User: The target is a RidA family protein from Streptomyces sp. NBC_00322; the sequence may be one domain of it.
Target sequence: MAISRTTSGPGLPTGFPFSLAAQANGICYISGMPALDADGKFIEGTFREEADRAWGAIFSIAEAAGYALDDMVFVQIVLADIGHYAEVNQWWRAQFPDVDRAPARFTFQAGALPFGAKIEIQAVVAHAQ
Starting antibody, heavy-chain and light-chain variable domains: VH: EVQLQQSGPVLVKPGASVKISCKASGYFFSLFSMHWVRQSNGKSLEWIGRISPSRGKTSYKHNFKDKASLTVDKSSSTAYMELHSLTSEDSAVYYCARRSLDYWGQGTTLTVSS VL: QAVVTQESALTTSPGETVTLTCRSSTGAVTKKNSANWVQEKPDHLFTGLIAGTDFRIPGVPARFSGSLIGDKAALTITGAQTEDEAIYFCALDHKYIFVFGGGTKLTVL

This is the structural model for those sequences.
Amino acid sequence: MAISRTTSGPGLPTGFPFSLAAQANGICYISGMPALDADGKFIEGTFREEADRAWGAIFSIAEAAGYALDDMVFVQIVLADIGHYAEVNQWWRAQFPDVDRAPARFTFQAGALPFGAKIEIQAVVAHAQ
Amino acid sequence: EVQLQQSGPVLVKPGASVKISCKASGYFFSLFSMHWVRQSNGKSLEWIGRISPSRGKTSYKHNFKDKASLTVDKSSSTAYMELHSLTSEDSAVYYCARRSLDYWGQGTTLTVSS
Amino acid sequence: QAVVTQESALTTSPGETVTLTCRSSTGAVTKKNSANWVQEKPDHLFTGLIAGTDFRIPGVPARFSGSLIGDKAALTITGAQTEDEAIYFCALDHKYIFVFGGGTKLTVL
């Protein structure tokens, strides 16, 4: 089983010492993303602005690796402050209004996040079968 | 506040093409697909297609795949629908709507008359 | 191809609870072909109410709720108001392809 890696692409963050995604055994692991723009620069914002940008980076990497939103099977949401838990759930429902299309999720508070981020998102995608 | 602002009404002759715009504001444009819907004779709604703004991927209802072309301009947060080879049967009100149909544009009236 | 069926018209009174339904010709409405509810007011003013069966769009009054009842989707207005007089469309979402019902004209007298 060959390992396939996504290290670059149009509109994807660059300049990291790790792959943006790696595929093995029919499962694609996407690197954790804080609110990065396409140049790999962290953009500080409100909680929602950072969540949207982090999610946008995840989604762009997933699409570049050949996956769609419905292919998300597991998402980790890492918060700088667990006090945003209710807000992240409201935000999440806007991304996945259909519970039966939502991935499994793990949510916790970190001691700190890179760049002083408010949120970092990691995802795993897979094709059915 | 999420807003979708469409271009104004269009009157054209049969055989023409038109390009309708939908400018989005109040959210991160690349996160939500944009859908296009038409309402004929003030009653029935018909889904035309969708576009994912992040990489421009499109999907069309079968009967629109040669009629409509969807594009986006991410720098201006604007979605476009070009309609080709217009006939009087294409006269309708055309809407953009964000994924899950939560926010709608105000509609663009297209009149095709000889 | 699915045909989505709604009541053509319903009449209610201010303060009453009214339920609109949405049925698919191809089987039960579930969260896998989930219903989205949209309101049309005069001059083609379209507003999303409910997504994903039961998610109330931010800013939509709490009197609107979505659910599944048996094999149909339902939009319930608890304590209808005169301003709720409108046409209500159900759209079933299968893999981000929408199929619309014919709409229900709700009259509030």
The structures and binding outcomes discussed here are computational estimates drawn from predicted interfaces, and none has been measured. Counting sequentially along each chain, the first variant carries heavy-chain Ser54→Phe. Does it retain, exceed or fall short of the starting design's binding?

Expert: Ser54 is in CDR-H2, but the starting design has no reliably modelled placement on the target, so its contacts can't be read. The variant is predicted to fall short of it. Phe54 has no dependable placement either, so the contacts don't explain the loss. The starting design remains the parent.

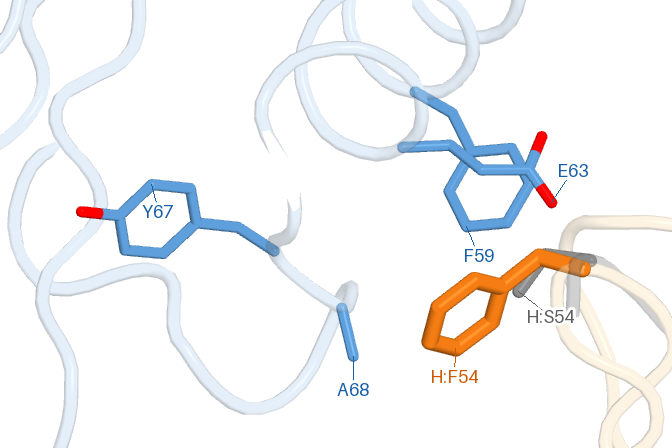
Close-up of heavy-chain Ser54→Phe, old side chain gray and new one orange, with the old binder laid onto the new pose and target residues Phe59, Glu63, Tyr67 and Ala68 in blue. Dashes in these pictures mark polar contacts in a single prediction; the text goes by what most predictions agree on, which may be fewer bonds.

User: Next is heavy-chain Arg99→His, on the same parent. Is this variant a poorer binder than the parent?

Expert: Arg99 is in CDR-H3, and its partners are still unknown. Yes, a poorer binder, by prediction. His99 gains no trustworthy pose. Histidine is shorter than arginine and less reliably charged, which may matter, but no contact is available to confirm it. The parent is unchanged.

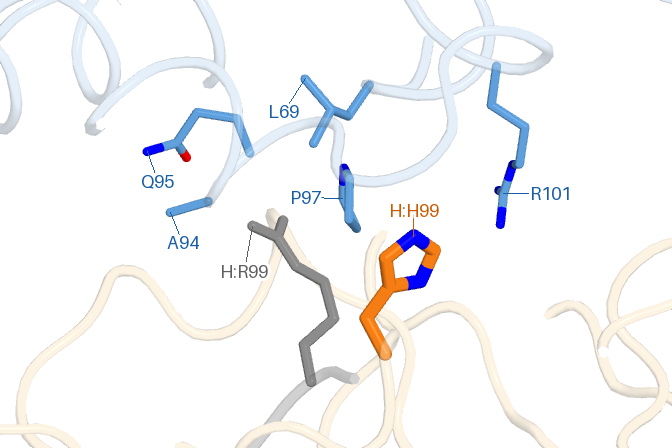
Close-up of heavy-chain Arg99→His, with target residues Leu69, Ala94, Gln95, Pro97 and Arg101.

User: Now four substitutions together: heavy-chain Ser52→His + Ser100→Asn, and light-chain Thr53→Ile + Phe55→Ile. Gain or loss?

Expert: The heavy-chain pair falls in CDR-H2 and CDR-H3, the light-chain pair in CDR-L2. None has a readable contact in the parent. Seemingly a loss, on the predictions. The new side chains can't be placed with confidence, and the four changes can't be told apart, so no single one takes the blame. The starting design stays the parent.

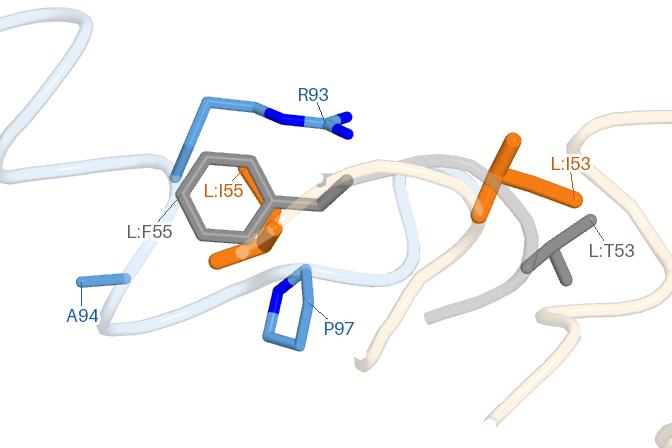
Close-up of light-chain Thr53→Ile and Phe55→Ile, with target residues Arg93, Ala94 and Pro97.

User: Heavy-chain Leu31→Met, alone. Does the variant retain, exceed or fall short of the parent's binding?

Expert: Leu31 is in CDR-H1, again without a readable contact. The variant is predicted to exceed the parent, by a large margin. The interface now resolves, with Met31 lying against the target's Trp55, Phe59 and Leu69. A flexible, nonpolar side chain plausibly suits that greasy patch, though leucine is nonpolar too, and its own contacts are unknown. Met31 is carried forward in the new parent.

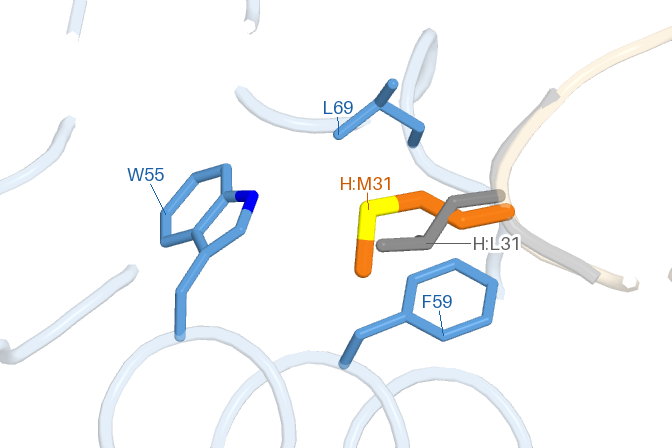
Close-up of heavy-chain Leu31→Met, with the old binder laid onto the new pose and target residues Trp55, Phe59 and Leu69.

User: With Met31 in the parent, take heavy-chain Phe28→Trp. Is it a poorer binder than the parent?

Expert: Phe28, also in CDR-H1, rests against the target's Gly56, Phe59 and Ser60. No, the variant is expected to bind about equally well. Trp28 keeps Gly56 and Ser60 but gives up Phe59. Either large aromatic ring seems able to cover this spot. With nothing gained, Phe28 stays.

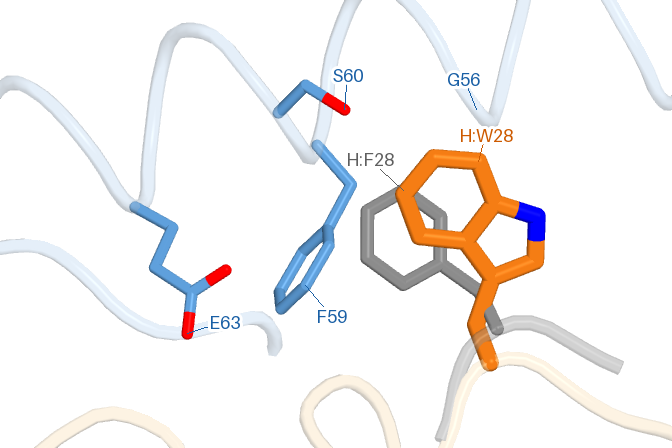
Close-up of heavy-chain Phe28→Trp, with target residues Gly56, Phe59, Ser60 and Glu63.

User: Another set of four: heavy-chain Arg99→Ile, with light-chain Lys31→Glu + Gly52→Asn + Tyr96→Trp. Gain or loss?

Expert: Arg99 hydrogen-bonds to the backbone of the target's Gln95. On the light chain, Lys31 grazes Asp100, Gly52 lightly meets Arg93, Pro97 and Asp98, and Tyr96 sits against Arg101. Seemingly a loss, and a large one, in the model. The variant loses its reliable placement. Isoleucine's side chain cannot make Arg99's hydrogen bond, which may contribute, but the set doesn't isolate any one change. The parent stands.

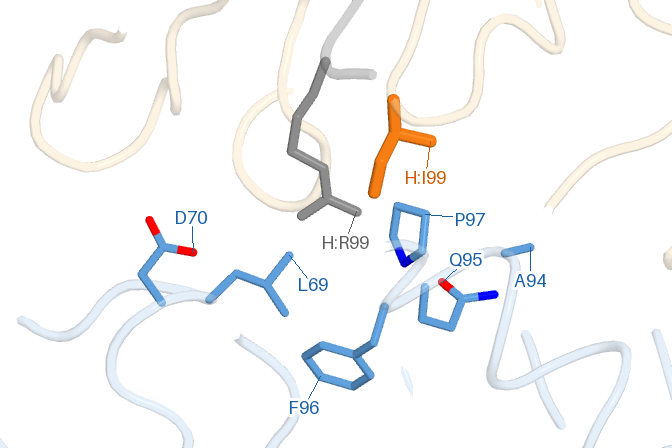
Close-up of heavy-chain Arg99→Ile, with target residues Leu69, Asp70, Ala94, Gln95, Phe96 and Pro97.

User: Light-chain Gly52→Arg by itself. Does it retain, exceed or fall short of the parent's binding?

Expert: Gly52, in CDR-L2, has only slight contact with the target's Arg93, Pro97 and Asp98. The variant is predicted to fall far short. No dependable pose remains for Arg52. A long side chain probably doesn't fit where glycine has none, and the target's Arg93 nearby carries the same charge. Gly52 stays in the parent.

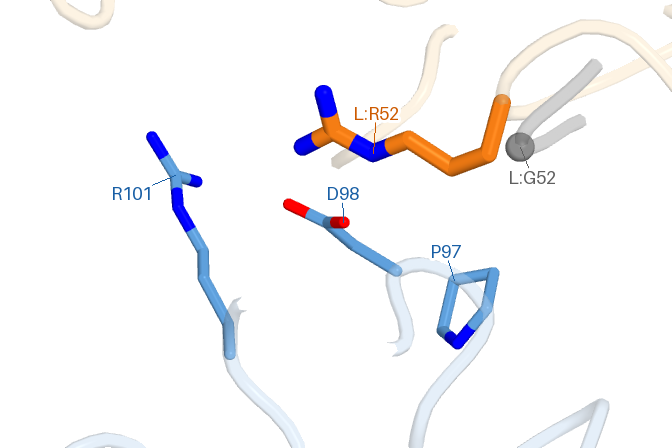
Close-up of light-chain Gly52→Arg, with target residues Pro97, Asp98 and Arg101.

User: Heavy-chain Ser100→Pro is combined with light-chain Gly52→Glu + Phe55→Tyr + Asp93→Thr. Is this a poorer binder than the parent?

Expert: Ser100 only brushes the target's Pro97, and Gly52 has the slight contacts just described. Phe55 lies on Arg93 and Ala94. Asp93 forms a salt bridge with Arg101, while sitting near the like-charged Asp98. Yes, a much poorer binder, as modelled. The interface can no longer be placed reliably. Threonine cannot replace Asp93's salt bridge, one possible factor among four inseparable changes. The parent is kept.

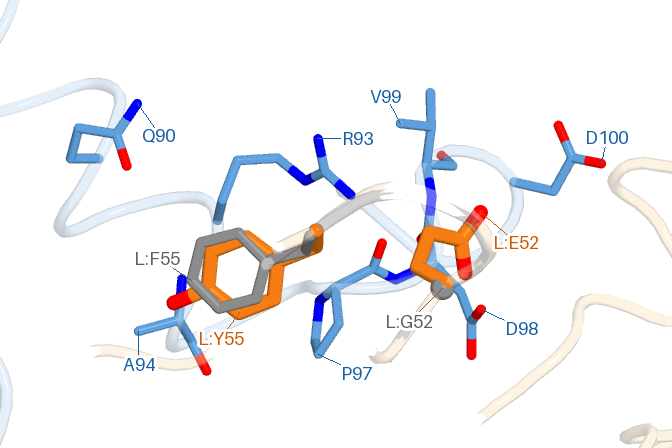
Close-up of light-chain Gly52→Glu and Phe55→Tyr, with the variant laid onto the earlier design's pose and target residues Gln90, Arg93, Ala94, Pro97, Asp98, Val99 and Asp100.

User: Heavy-chain Arg55→Lys, a single substitution. Gain or loss?

Expert: Arg55, in CDR-H2, makes a salt bridge with the target's Asp71. Seemingly a gain, on the predictions. Lys55 keeps that salt bridge and also lies along Tyr67 and Ala68. Elsewhere, heavy-chain Phe32 now meets Leu69, and Arg99 adds a hydrogen bond to the backbone of Ala94. Lysine probably works because it preserves the positive charge while its carbon chain covers nonpolar surface. Lys55 joins Met31 in the new parent.

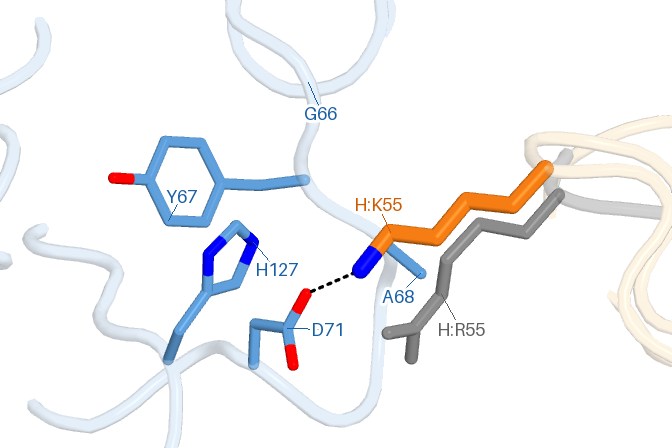
Close-up of heavy-chain Arg55→Lys, with target residues Gly66, Tyr67, Ala68, Asp71 and His127.

User: On that parent come heavy-chain Ser30→Leu + Ser54→His + Ser100→Thr and light-chain Lys95→Arg. Does the variant retain, exceed or fall short of the parent's binding?

Expert: Ser30 hydrogen-bonds to the target's Glu63, and Ser54 sits against the same residue. Ser100 grazes Pro97, and Lys95 grazes Arg101. The variant is predicted to fall far short. Leu30 still touches Glu63, without the hydrogen bond; His54 reaches Tyr67, Ala68 and Asp71; Thr100 presses on Pro97; Arg95 still only grazes Arg101. Meanwhile Met31 leaves Trp55 for Ala62 and Ala68, its backbone hydrogen-bonding with that of Leu69, and Lys55 loses both Tyr67 and its salt bridge. The new contacts may come at the expense of better ones, but the responsible substitution is unclear. The parent is unchanged.

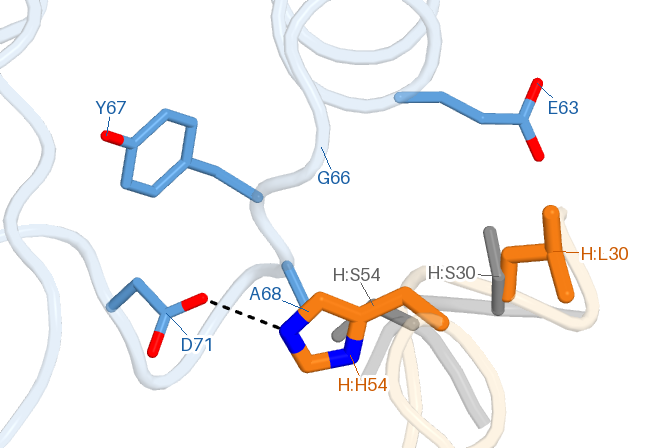
Close-up of heavy-chain Ser30→Leu and Ser54→His, with the old binder laid onto the new pose and target residues Glu63, Gly66, Tyr67, Ala68 and Asp71.

User: Heavy-chain Ser54→Lys + Arg99→Leu are now joined by light-chain Asp54→Glu + Lys95→Gln. A poorer binder than the parent?

Expert: Heavy-chain Ser54 sits against the target's Glu63. Arg99 hydrogen-bonds to the backbone of Ala94 and Gln95 and lies on Pro97. Light-chain Asp54 forms a salt bridge with Arg93, and Lys95 grazes Arg101. Yes, far poorer, by prediction. No convincing pose survives. Leucine's side chain cannot hydrogen-bond as Arg99 does, a plausible contributor, but the four effects remain tangled. The parent stays as it was.

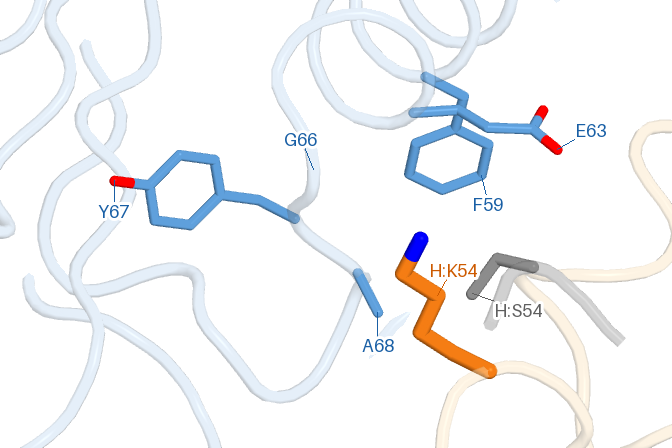
Close-up of heavy-chain Ser54→Lys, with target residues Phe59, Glu63, Gly66, Tyr67 and Ala68.

User: Light-chain Lys95→Asp alone. Gain or loss?

Expert: Lys95, in CDR-L3, has only a glancing contact with the target's Arg101. Seemingly neither; the model calls it a wash. Asp95 makes the same glancing contact. Opposite charge might be expected to help beside an arginine, but the contact is probably too slight to count for much. Lys95 remains in the parent.

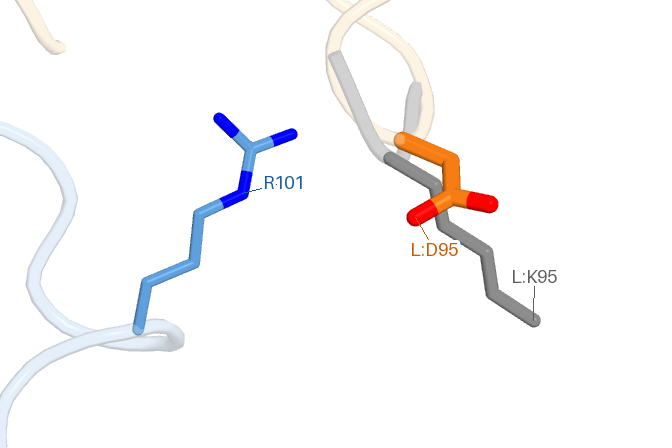
Close-up of light-chain Lys95→Asp, with target residue Arg101.

User: Heavy-chain Ser52→Glu is paired with light-chain His94→Tyr + Lys95→Asp + Ile97→Arg. Does the variant retain, exceed or fall short of the parent's binding?

Expert: Ser52 and Ile97 have no lasting contact with the target, while His94 and Lys95 just graze Arg101. The variant is predicted to exceed the parent. Glu52 now lies against Ala68, Asp95 still grazes Arg101, and neither Tyr94 nor Arg97 holds a lasting contact. Phe32 loses Leu69. Since Lys95→Asp alone changes little, the gain probably needs at least one of the other substitutions, but which one is unresolved. All four join Met31 and Lys55 in the new parent.

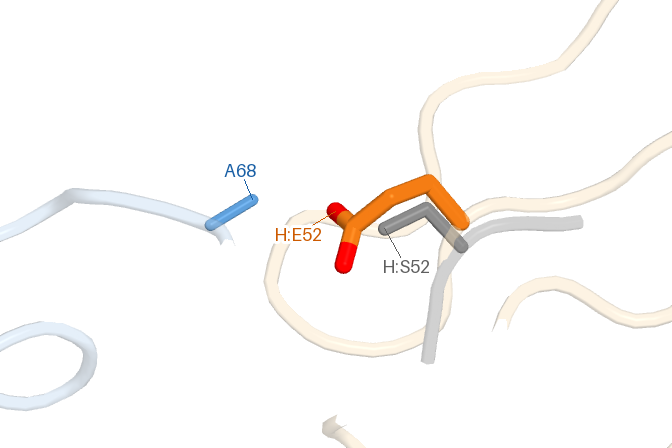
Close-up of heavy-chain Ser52→Glu, with target residue Ala68.

User: From this parent, heavy-chain Ser54→Arg. Is it a poorer binder?

Expert: Ser54 still sits against the target's Glu63. Yes, a far poorer binder, as predicted. Arg54 hydrogen-bonds to the backbone of Gly66 and lies on Gly66 and Tyr67. Around it, Met31 leaves Trp55, Glu52 leaves Ala68, and framework Lys74 loses its salt bridge with Glu63. The likely problem is bulk: the larger side chain finds partners, but its neighbors lose theirs. Ser54 is retained.

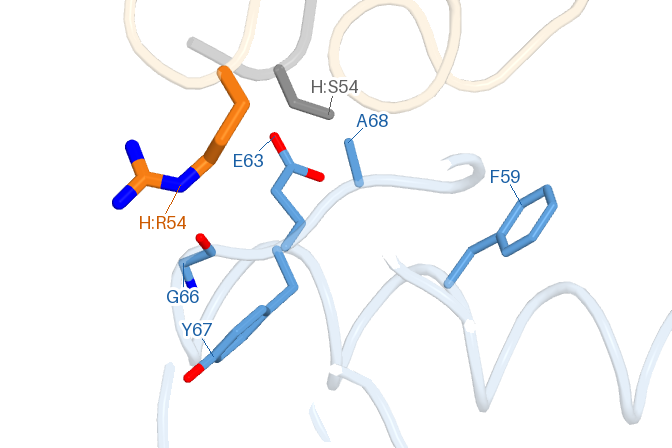
Close-up of heavy-chain Ser54→Arg, with target residues Phe59, Glu63, Gly66, Tyr67 and Ala68.

User: Heavy-chain Arg50→Met, alone. Gain or loss?

Expert: Arg50, in CDR-H2, has no lasting contact with the target. Seemingly neither, in the model. Met50 makes none either, although light-chain Lys32 no longer lies against Asp100. A position that doesn't engage the target can plausibly trade charge for a nonpolar chain at little cost. Arg50 stays.

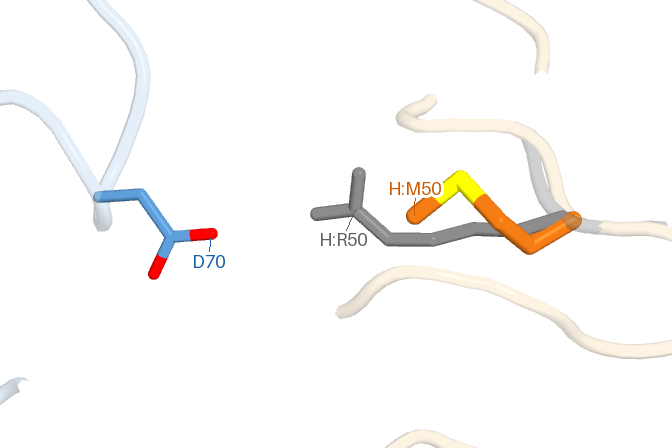
Close-up of heavy-chain Arg50→Met, with target residue Asp70.

User: Light-chain Phe55→Asn, alone. Does it retain, exceed or fall short of the parent's binding?

Expert: Phe55 lies across the target's Arg93, Ala94 and Pro97. The variant is predicted to fall far short. Asn55 hydrogen-bonds to Arg93, including its backbone, and still touches Pro97, but loses Ala94. On the heavy chain, Phe28 leaves Ser60, Met31 leaves Trp55 and Glu52 leaves Ala68. The added polar contacts probably don't repay the lost aromatic surface. Phe55 is kept.

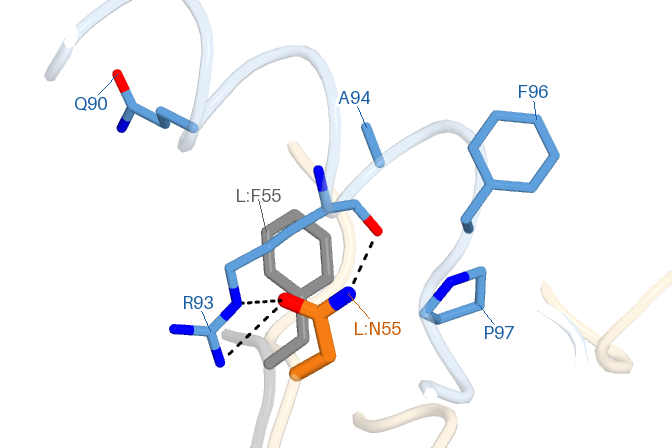
Close-up of light-chain Phe55→Asn, with target residues Gln90, Arg93, Ala94, Phe96 and Pro97.

User: Which design is the overall best?

Expert: The current parent, with heavy-chain Leu31→Met + Ser52→Glu + Arg55→Lys and light-chain His94→Tyr + Lys95→Asp + Ile97→Arg. It is predicted to bind far better than the starting design.
Final heavy-chain and light-chain sequences: VH: EVQLQQSGPVLVKPGASVKISCKASGYFFSMFSMHWVRQSNGKSLEWIGRIEPSKGKTSYKHNFKDKASLTVDKSSSTAYMELHSLTSEDSAVYYCARRSLDYWGQGTTLTVSS VL: QAVVTQESALTTSPGETVTLTCRSSTGAVTKKNSANWVQEKPDHLFTGLIAGTDFRIPGVPARFSGSLIGDKAALTITGAQTEDEAIYFCALDYDYRFVFGGGTKLTVL

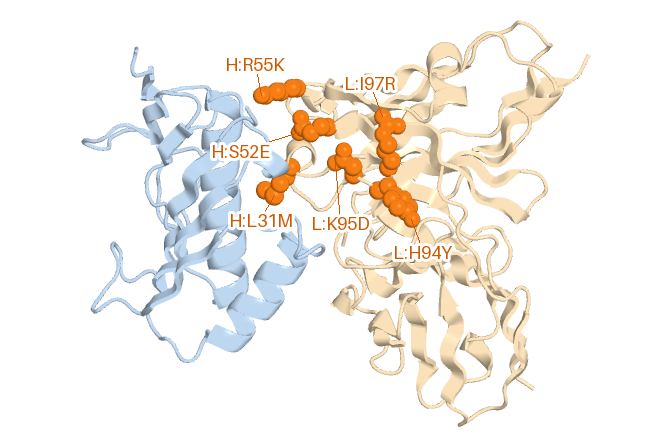
The whole final complex, target pale blue and binder pale orange, with side chains that differ from the start shown as orange spheres.

User: What does this target want from a binder?

Expert: On the heavy chain, the predictions favor Met31 against Trp55, Phe59 and Leu69, with a large aromatic at 28 beside it. Position 54 should stay small: Phe and Arg each lose alone, and His and Lys appear only in losing sets. Nearby, Ser30 and Lys74 engage Glu63 through a hydrogen bond and a salt bridge. Lys55 is preferred to Arg, with Tyr67 in reach. Arg99 looks valuable for its hydrogen bonds to the backbone of Ala94 and Gln95; His alone is worse, while Ile and Leu are tested only in losing sets. Glu52 is promising but shares its credit.

On the light chain, keep Phe55 on Arg93, Ala94 and Pro97; Asn fails alone, and Ile and Tyr fail in company. Keep Gly52, where Arg alone is costly. Charge pairing also features: Asp54 with Arg93, Asp93 with Arg101, and Lys32 with Asp100. Ser34 hydrogen-bonds to Asp98, and Tyr96 covers Asp70 and Arg101, though neither is tested alone. Heavy-chain Arg50→Met and light-chain Lys95→Asp change little, so those positions look more forgiving. Above all, avoid bulk at heavy-chain 54 and light-chain 52, and don't assume that a new hydrogen bond pays for lost packing.